The target is phosphoribosyl-ATP pyrophosphatase from Planctomycetota: MPDQTARPLDALEATIRERAERPSEKSYTSRLLTGGVDAIGAKVIEEAGELVEAASEPGDAGRSHFVYEAGDLVYHTLVLLRARGVELAEVEAELAKRFGVSGITEKAKRRQAGSEQVEGEVR

The starting binder is a nanobody of 117 residues: QLQLVESGGGLVQAGGSLRLSCTASGSTLDMGWFRQGPGKEREFVAVISGRRGYTYYVDSVKGRFTISRDNAKNTLYLQMNSLKSEDTAVYYCAASESPGVNGKSYWGKGTRVTVSS

The site is mostly helical. On the target, a loop from Glu25 to Ser27 leads into Tyr28 and Arg31, while Glu46, Glu47, Glu50 and Glu53 form an acidic stretch, and Leu12, Thr15 and Tyr75 offer a less polar patch. The nanobody meets the acidic stretch with its second binding loop, CDR2, and covers Tyr28 and the less polar patch with its third, CDR3. Its framework residues Phe34 and Phe44 rest around the target's Gly35.

Residues are numbered sequentially along each chain, without an antibody numbering scheme. All structures and effects described here come from computation, with no experimental measurement. Each design makes substitutions in the best nanobody so far, called the parent sequence.

The first design, Gly103→Asp/Ser105→Glu, is disfavored by the calculation. In the parent, these CDR3 residues form backbone hydrogen bonds with the target's Tyr28 and Lys26, respectively, and Ser105 also hydrogen-bonds to the target's Arg31. The variant cannot be placed reliably. Acids might seem suited to such basic neighbors, but there may be little room where the backbones run together.

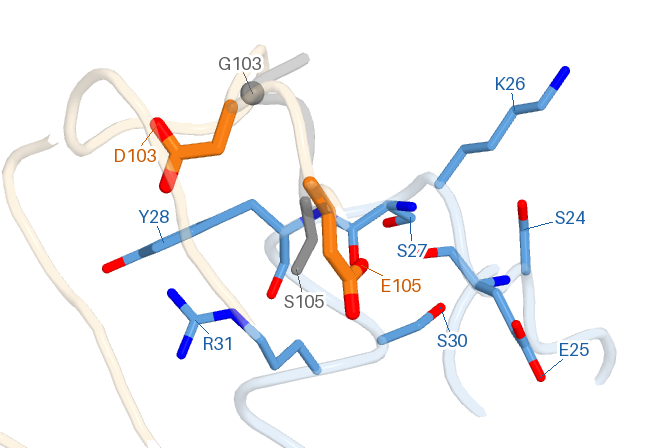
Gly103→Asp/Ser105→Glu laid onto the parent's pose near target Lys26, Tyr28 and Arg31, with old side chains gray, new ones orange and target residues blue. Only one of the repeated predictions is pictured each time, with dashes for its possible hydrogen bonds; only those that persist from model to model count as bonds in the text.

With Arg52→Asn/Ser96→Glu, predicted binding is weaker. Arg52 in CDR2 normally forms a salt bridge with the target's Glu53, and Ser96 in CDR3 touches the target's Tyr28 and Arg31. No dependable binding geometry emerges. Neutral asparagine cannot keep the salt bridge, though the longer side chain at 96 could also be responsible.

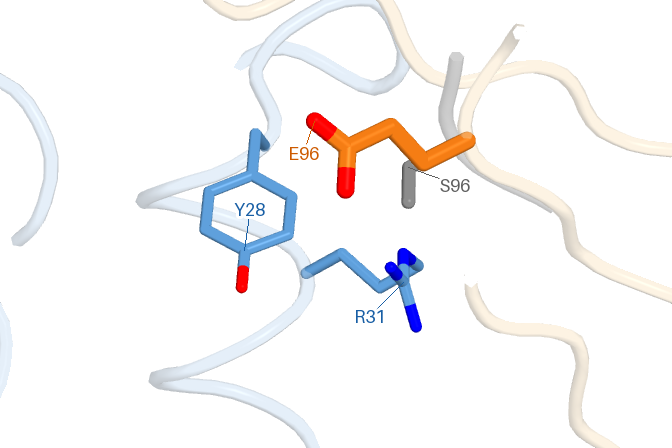
Ser96→Glu overlaid on the parent's pose, beside target Tyr28 and Arg31.

Ala94→Asp/Ala95→Asp is expected to give a weaker binder. Both alanines sit at the base of CDR3 and only graze the target's Arg31, so their contacts explain little, and the variant's placement is uncertain. Adjacent charges this close to the nanobody's core may unsettle the loop.

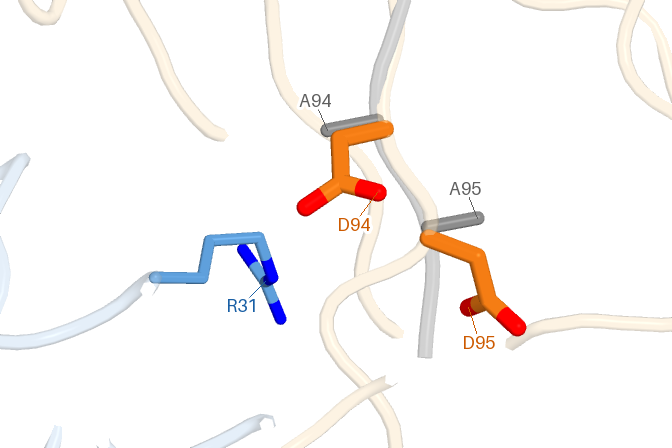
Ala94→Asp/Ala95→Asp overlaid on the parent's pose, near target Arg31.

The next design carries Arg51→Tyr/Ser105→Ile, and the calculation disfavors it. Tyrosine lacks the charge that pairs Arg51 with the target's Glu50, and isoleucine lacks the hydroxyl that Ser105 offers the target's Arg31. Either loss could matter, but the modelled complex is too uncertain to show new contacts.

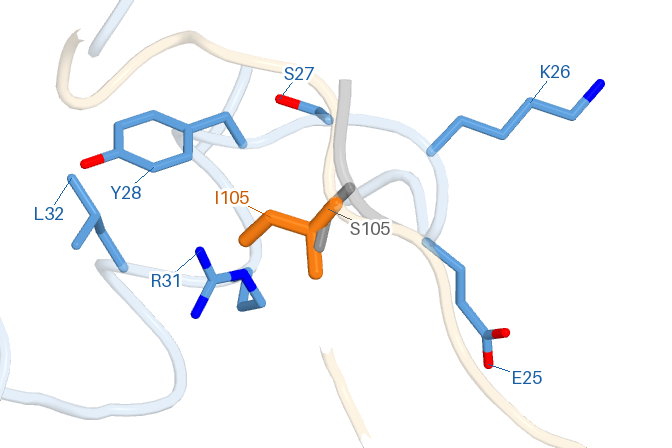
Ser105→Ile overlaid on the parent's pose, among target Lys26, Tyr28 and Arg31.

For Pro99→Lys/Val101→Ile/Lys104→Glu, all in CDR3, predicted binding is stronger. Lys99 keeps proline's packing against the target's Tyr28 and adds salt bridges to its Glu47 and Asp72, despite approaching its positively charged Lys43. Ile101, like valine, rests on the target's Leu12, Thr15 and Tyr75 and hydrogen-bonds through its backbone to the target's Arg19. Position 104 stays peripheral, while the binder's Tyr56 gains contact with the target's Ile45. The new salt bridges are a plausible explanation, although no substitution is tested alone. This design becomes the parent sequence.

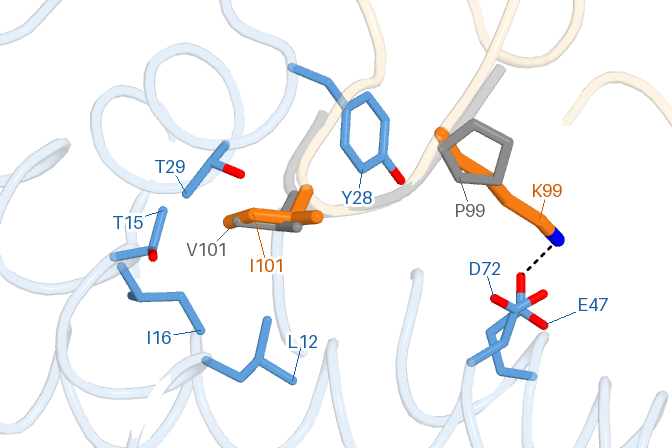
Pro99→Lys/Val101→Ile with target Leu12, Thr15, Tyr28, Glu47 and Asp72.

Arg52→Leu/Gly100→Tyr is strongly disfavored. In the parent, Arg52 bonds to the backbone of the target's Gly49 and pairs with its Glu53, neither of which a leucine side chain can do. Gly100 lies just within reach of the target's Tyr28, Thr29 and Tyr75, where a ring may not fit. The variant has no reliable placement.

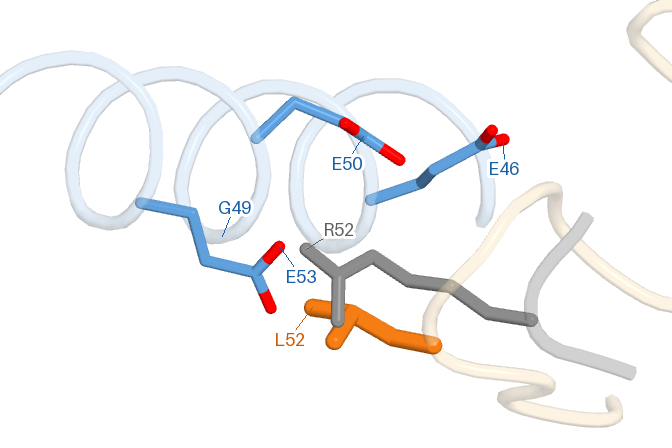
Arg52→Leu beside target Gly49, Glu50 and Glu53.

Gly100→Ser/Ile101→Pro weakens predicted binding, and leaves the geometry unresolved. Proline restricts the backbone and removes its amide hydrogen, which could disturb both Ile101's packing and its backbone bond to the target's Arg19. Replacing the flexible glycine next door may further limit the shape of the CDR3 tip.

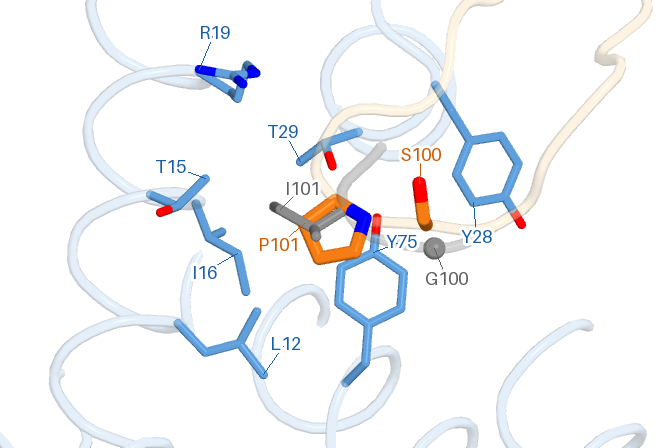
Gly100→Ser/Ile101→Pro near target Leu12, Thr15, Arg19 and Tyr75.

A design with Tyr56→Trp/Gly100→Ile is expected to be a much weaker binder. Tyr56, at the edge of CDR2, lies against the target's Ala42 and Ile45, and tryptophan may be too large there. No trustworthy pose is available to check this. Every replacement of Gly100 has accompanied a setback, suggesting a need for glycine, though each came with another substitution.

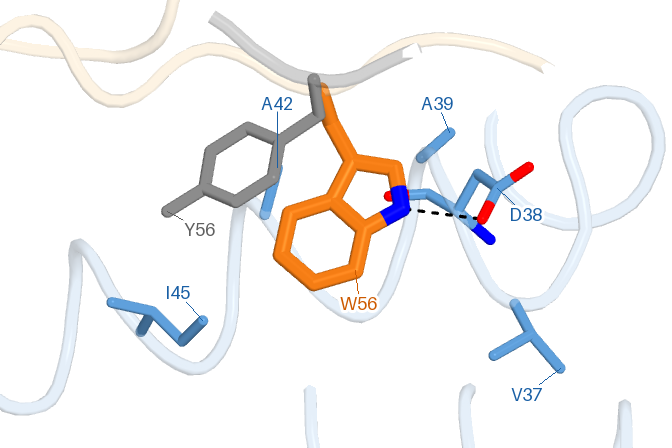
Tyr56→Trp facing target Asp38, Ala42 and Ile45.

With Arg51→Tyr/Ser105→Gly, predicted binding is far weaker. Arg51 bridges to both Glu50 and Glu53 of the target in this parent, and Ser105 touches and hydrogen-bonds to the target's Arg31. The variant's contacts are uncertain, but it gives up a charge and a hydroxyl. Small size alone may not be enough at 105.

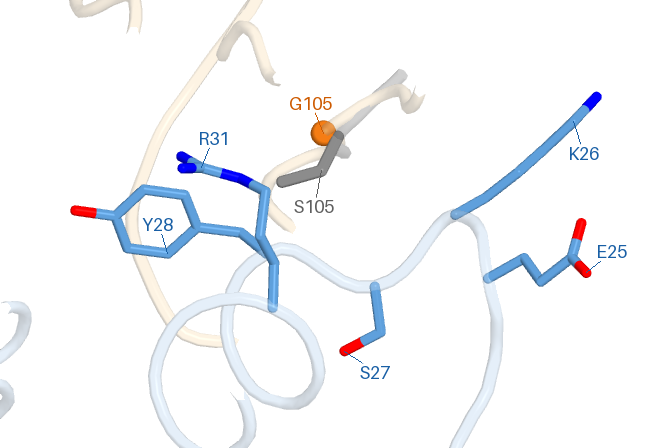
Ser105→Gly beside target Lys26, Tyr28 and Arg31.

Tyr54→Ser/Glu104→Lys is favored by the calculation. Tyr54 in CDR2 leans on the target's Glu46, which serine hardly reaches, and the restored Lys104 only brushes the target's Lys26 and Tyr28, as glutamate did. Elsewhere, the binder's Tyr106 gains packing against the target's Lys26, while the binder's Arg42 loses its salt bridge to the target's Glu25. These contacts do not clearly explain the gain. Both substitutions pass into the parent sequence.

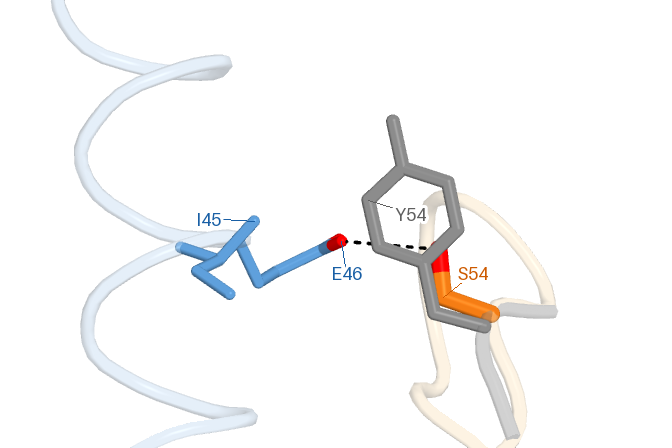
Tyr54→Ser next to target Ile45 and Glu46.

Arg52→Pro/Ser96→Gly makes predicted binding much weaker. The side chains removed are those that pair with the target's Glu53 and rest on its Tyr28, respectively. No convincing complex is found. Besides losing those interactions, the design may distort its loops by stiffening CDR2 and loosening CDR3.

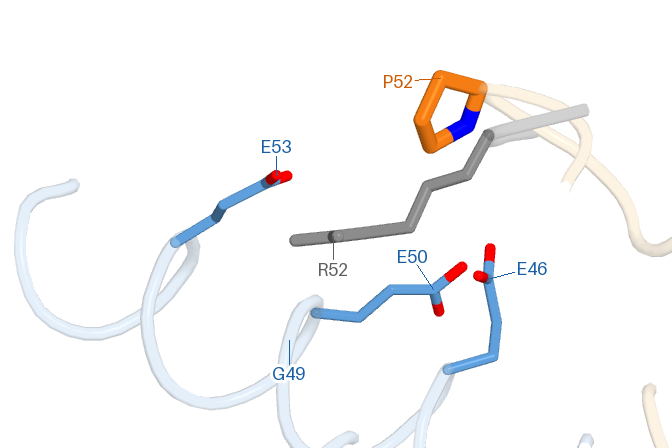
Arg52→Pro overlaid on the parent's pose, near target Gly49, Glu50 and Glu53.

Next comes Ala94→Leu/Gly103→Ser, which the calculation disfavors. Leu94 now presses against the target's Arg31, and Ser103 adds packing on the target's Tyr28 while keeping the backbone bond. Other gains include a salt bridge from Lys99 to the target's Glu69. However, the binder's Ser49 loses its hydrogen bond to the target's Glu46, and its Tyr106 leaves the target's Lys26. The contacts give no clear verdict, a reminder that added packing need not improve the overall fit.

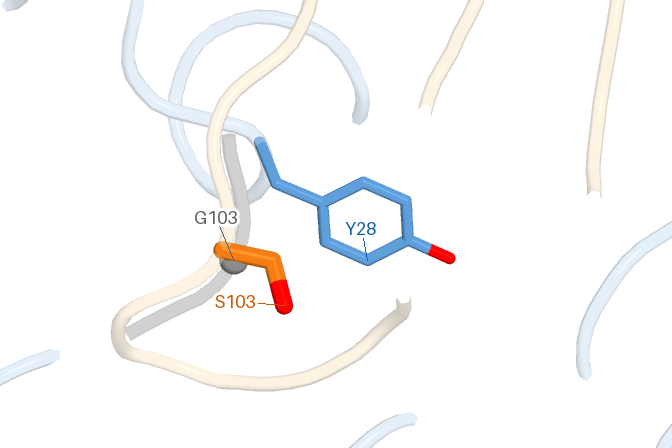
Gly103→Ser against target Tyr28.

Gly103→Tyr/Tyr106→Gln is expected to bind far more weakly. Gly103 lies backbone to backbone with the target's Tyr28, and Tyr106 covers the target's Lys26. With no reliable model of the variant, a reasonable guess is that a ring at 103 disrupts this close approach, while glutamine offers the lysine less surface.

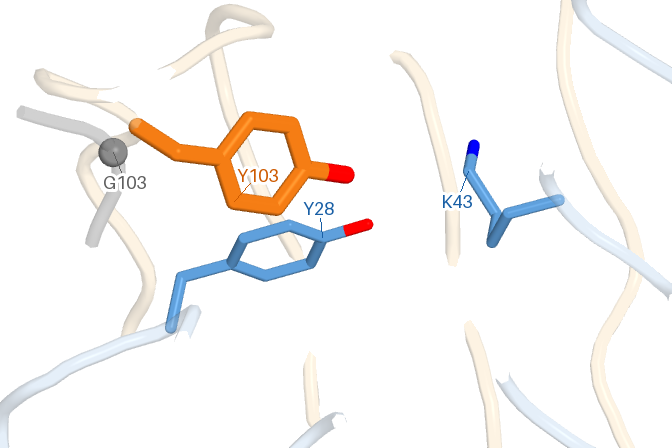
Gly103→Tyr with target Tyr28 and Lys43.

For Arg52→His/Ser105→Ile, predicted binding falls sharply. Histidine is shorter than arginine and mostly neutral, making it a poor substitute opposite the target's Glu53. Branched isoleucine may crowd the spot where Ser105 meets the target's Lys26 and Arg31. The new arrangement remains unresolved.

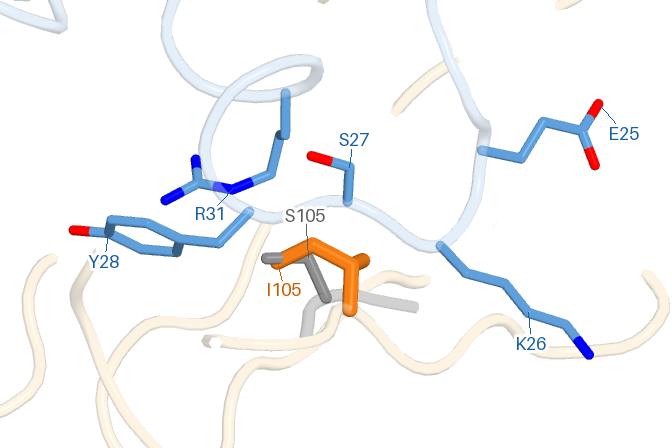
Ser105→Ile near target Glu25, Lys26 and Arg31.

The pair Ser96→Phe/Ser105→Gly is heavily disfavored. These serines sit near opposite ends of CDR3 and contact the target's Tyr28 and Arg31, respectively. Phenylalanine may overfill one space while glycine leaves the other empty, although the variant cannot be positioned well enough to tell.

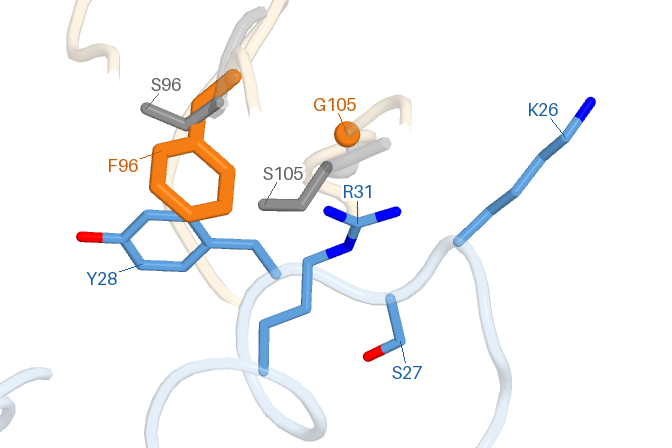
Ser96→Phe/Ser105→Gly beside target Lys26, Tyr28 and Arg31.

Arg51→Asp/Tyr56→Phe/Ser105→Thr is expected to be a much weaker binder. In the parent, Arg51 pairs with the target's Glu53, so aspartate probably turns attraction into repulsion. Phenylalanine lacks the hydroxyl for Tyr56's hydrogen bond to the target's Asp38, and threonine adds a branch near the target's Arg31. No dependable pose results, and the effects cannot be separated.

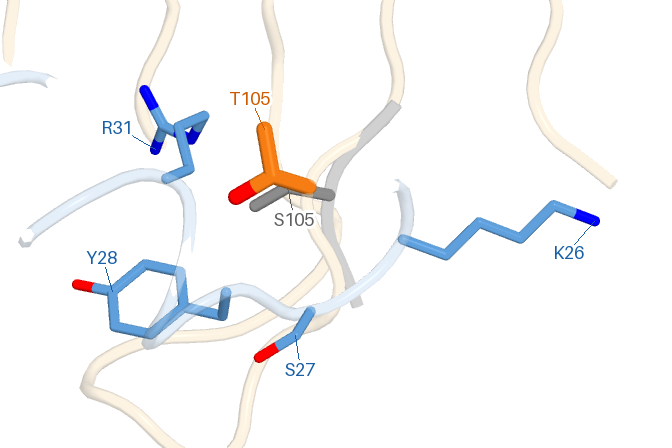
Ser105→Thr overlaid on the parent's pose, near target Lys26 and Arg31.

With Tyr56→Asn/Ser96→Asp, predicted binding is much stronger. Asp96 keeps serine's packing on the target's Tyr28 and adds a salt bridge to its Arg31. Asn56 gives up tyrosine's packing on the target's Asp38, but hydrogen-bonds to that residue's backbone and still touches the target's Ala42. The binder's Arg51 also regains its bridge to the target's Glu50, while some packing on the target's Lys43 and Gly49 is lost.

Short polar side chains appear to suit both places, though neither substitution can take sole credit. Glutamate at 96 carried the same charge in a disfavored design, so either its extra length or the accompanying loss of Arg52 may have mattered there. Asn56 and Asp96 join the parent sequence.

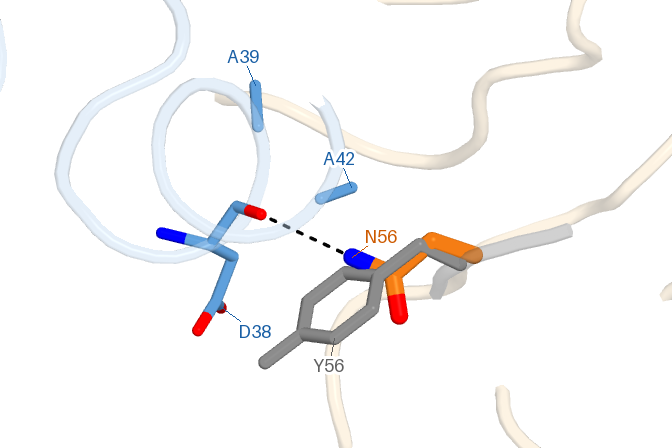
Tyr56→Asn facing target Asp38, Ala39 and Ala42.

Asn56→Tyr/Ser98→Tyr/Ser105→Met is strongly disfavored by the calculation. Tyr56 finds no steady contact to replace asparagine's hydrogen bond, and Tyr98, like serine, only skims the target's Tyr28. Met105 preserves the backbone bond to the target's Lys26 and lies against both that residue and the target's Arg31. Although Asp96 gains some packing, the binder's Phe34, Ala94 and Tyr106 each lose some. Those losses and the change at 56 may together outweigh the gains, and the parent is retained.

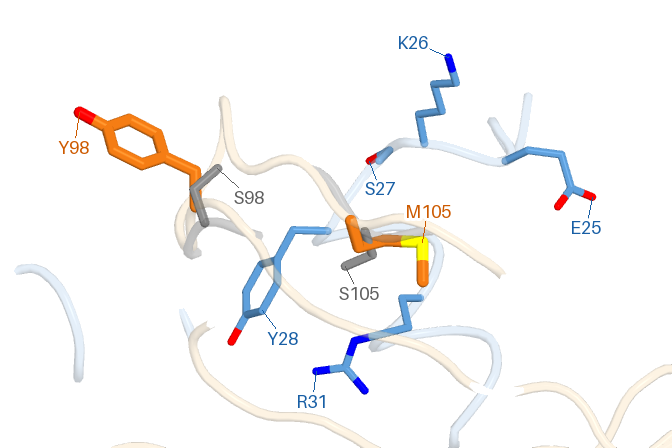
Ser98→Tyr/Ser105→Met near target Lys26, Tyr28 and Arg31.

The best design overall carries Tyr54→Ser/Tyr56→Asn/Ser96→Asp/Pro99→Lys/Val101→Ile. Its interface is modelled with confidence, and it is expected to bind much more strongly than the starting nanobody.

Its sequence is: QLQLVESGGGLVQAGGSLRLSCTASGSTLDMGWFRQGPGKEREFVAVISGRRGSTNYVDSVKGRFTISRDNAKNTLYLQMNSLKSEDTAVYYCAADESKGINGKSYWGKGTRVTVSS

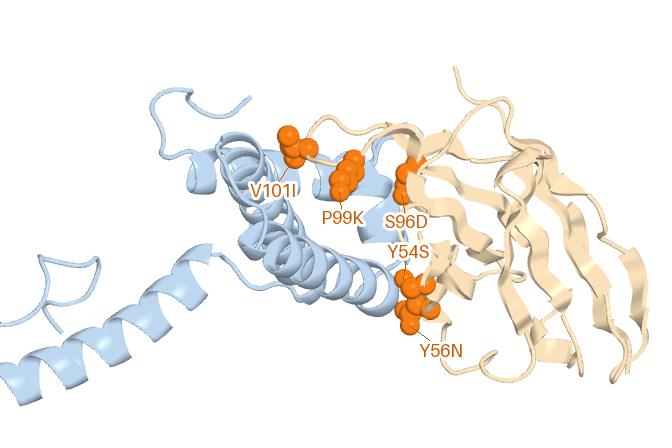
The final complex, with the target pale blue, the binder pale orange and side chains that differ from the start as orange spheres.

Against this target, the predictions favor charges matched to each part of the surface. The binder's Arg51 and Arg52 face the target's Glu50 and Glu53, a lysine at 99 reaches the target's Glu47 and Asp72, and a short acid at 96 meets the target's Arg31. Nonpolar contacts complete the interface: the binder's Ile101 covers the target's Leu12, Thr15 and Tyr75, while the binder's Phe34, Phe44, Tyr106 and Trp107 supply aromatic packing.

The predictions also favor compact residues, with glycine at binder positions 100 and 103, serine at 54 and 105, and asparagine at 56. Positions 103 and 105 hold CDR3 against the target's backbone. The changes to avoid are removing the CDR2 arginines, putting proline at 52 or 101, placing acids at both 94 and 95, and adding bulk at 100, 103 or 105. Because the substitutions were always made in combination, each preference for a single position remains an inference.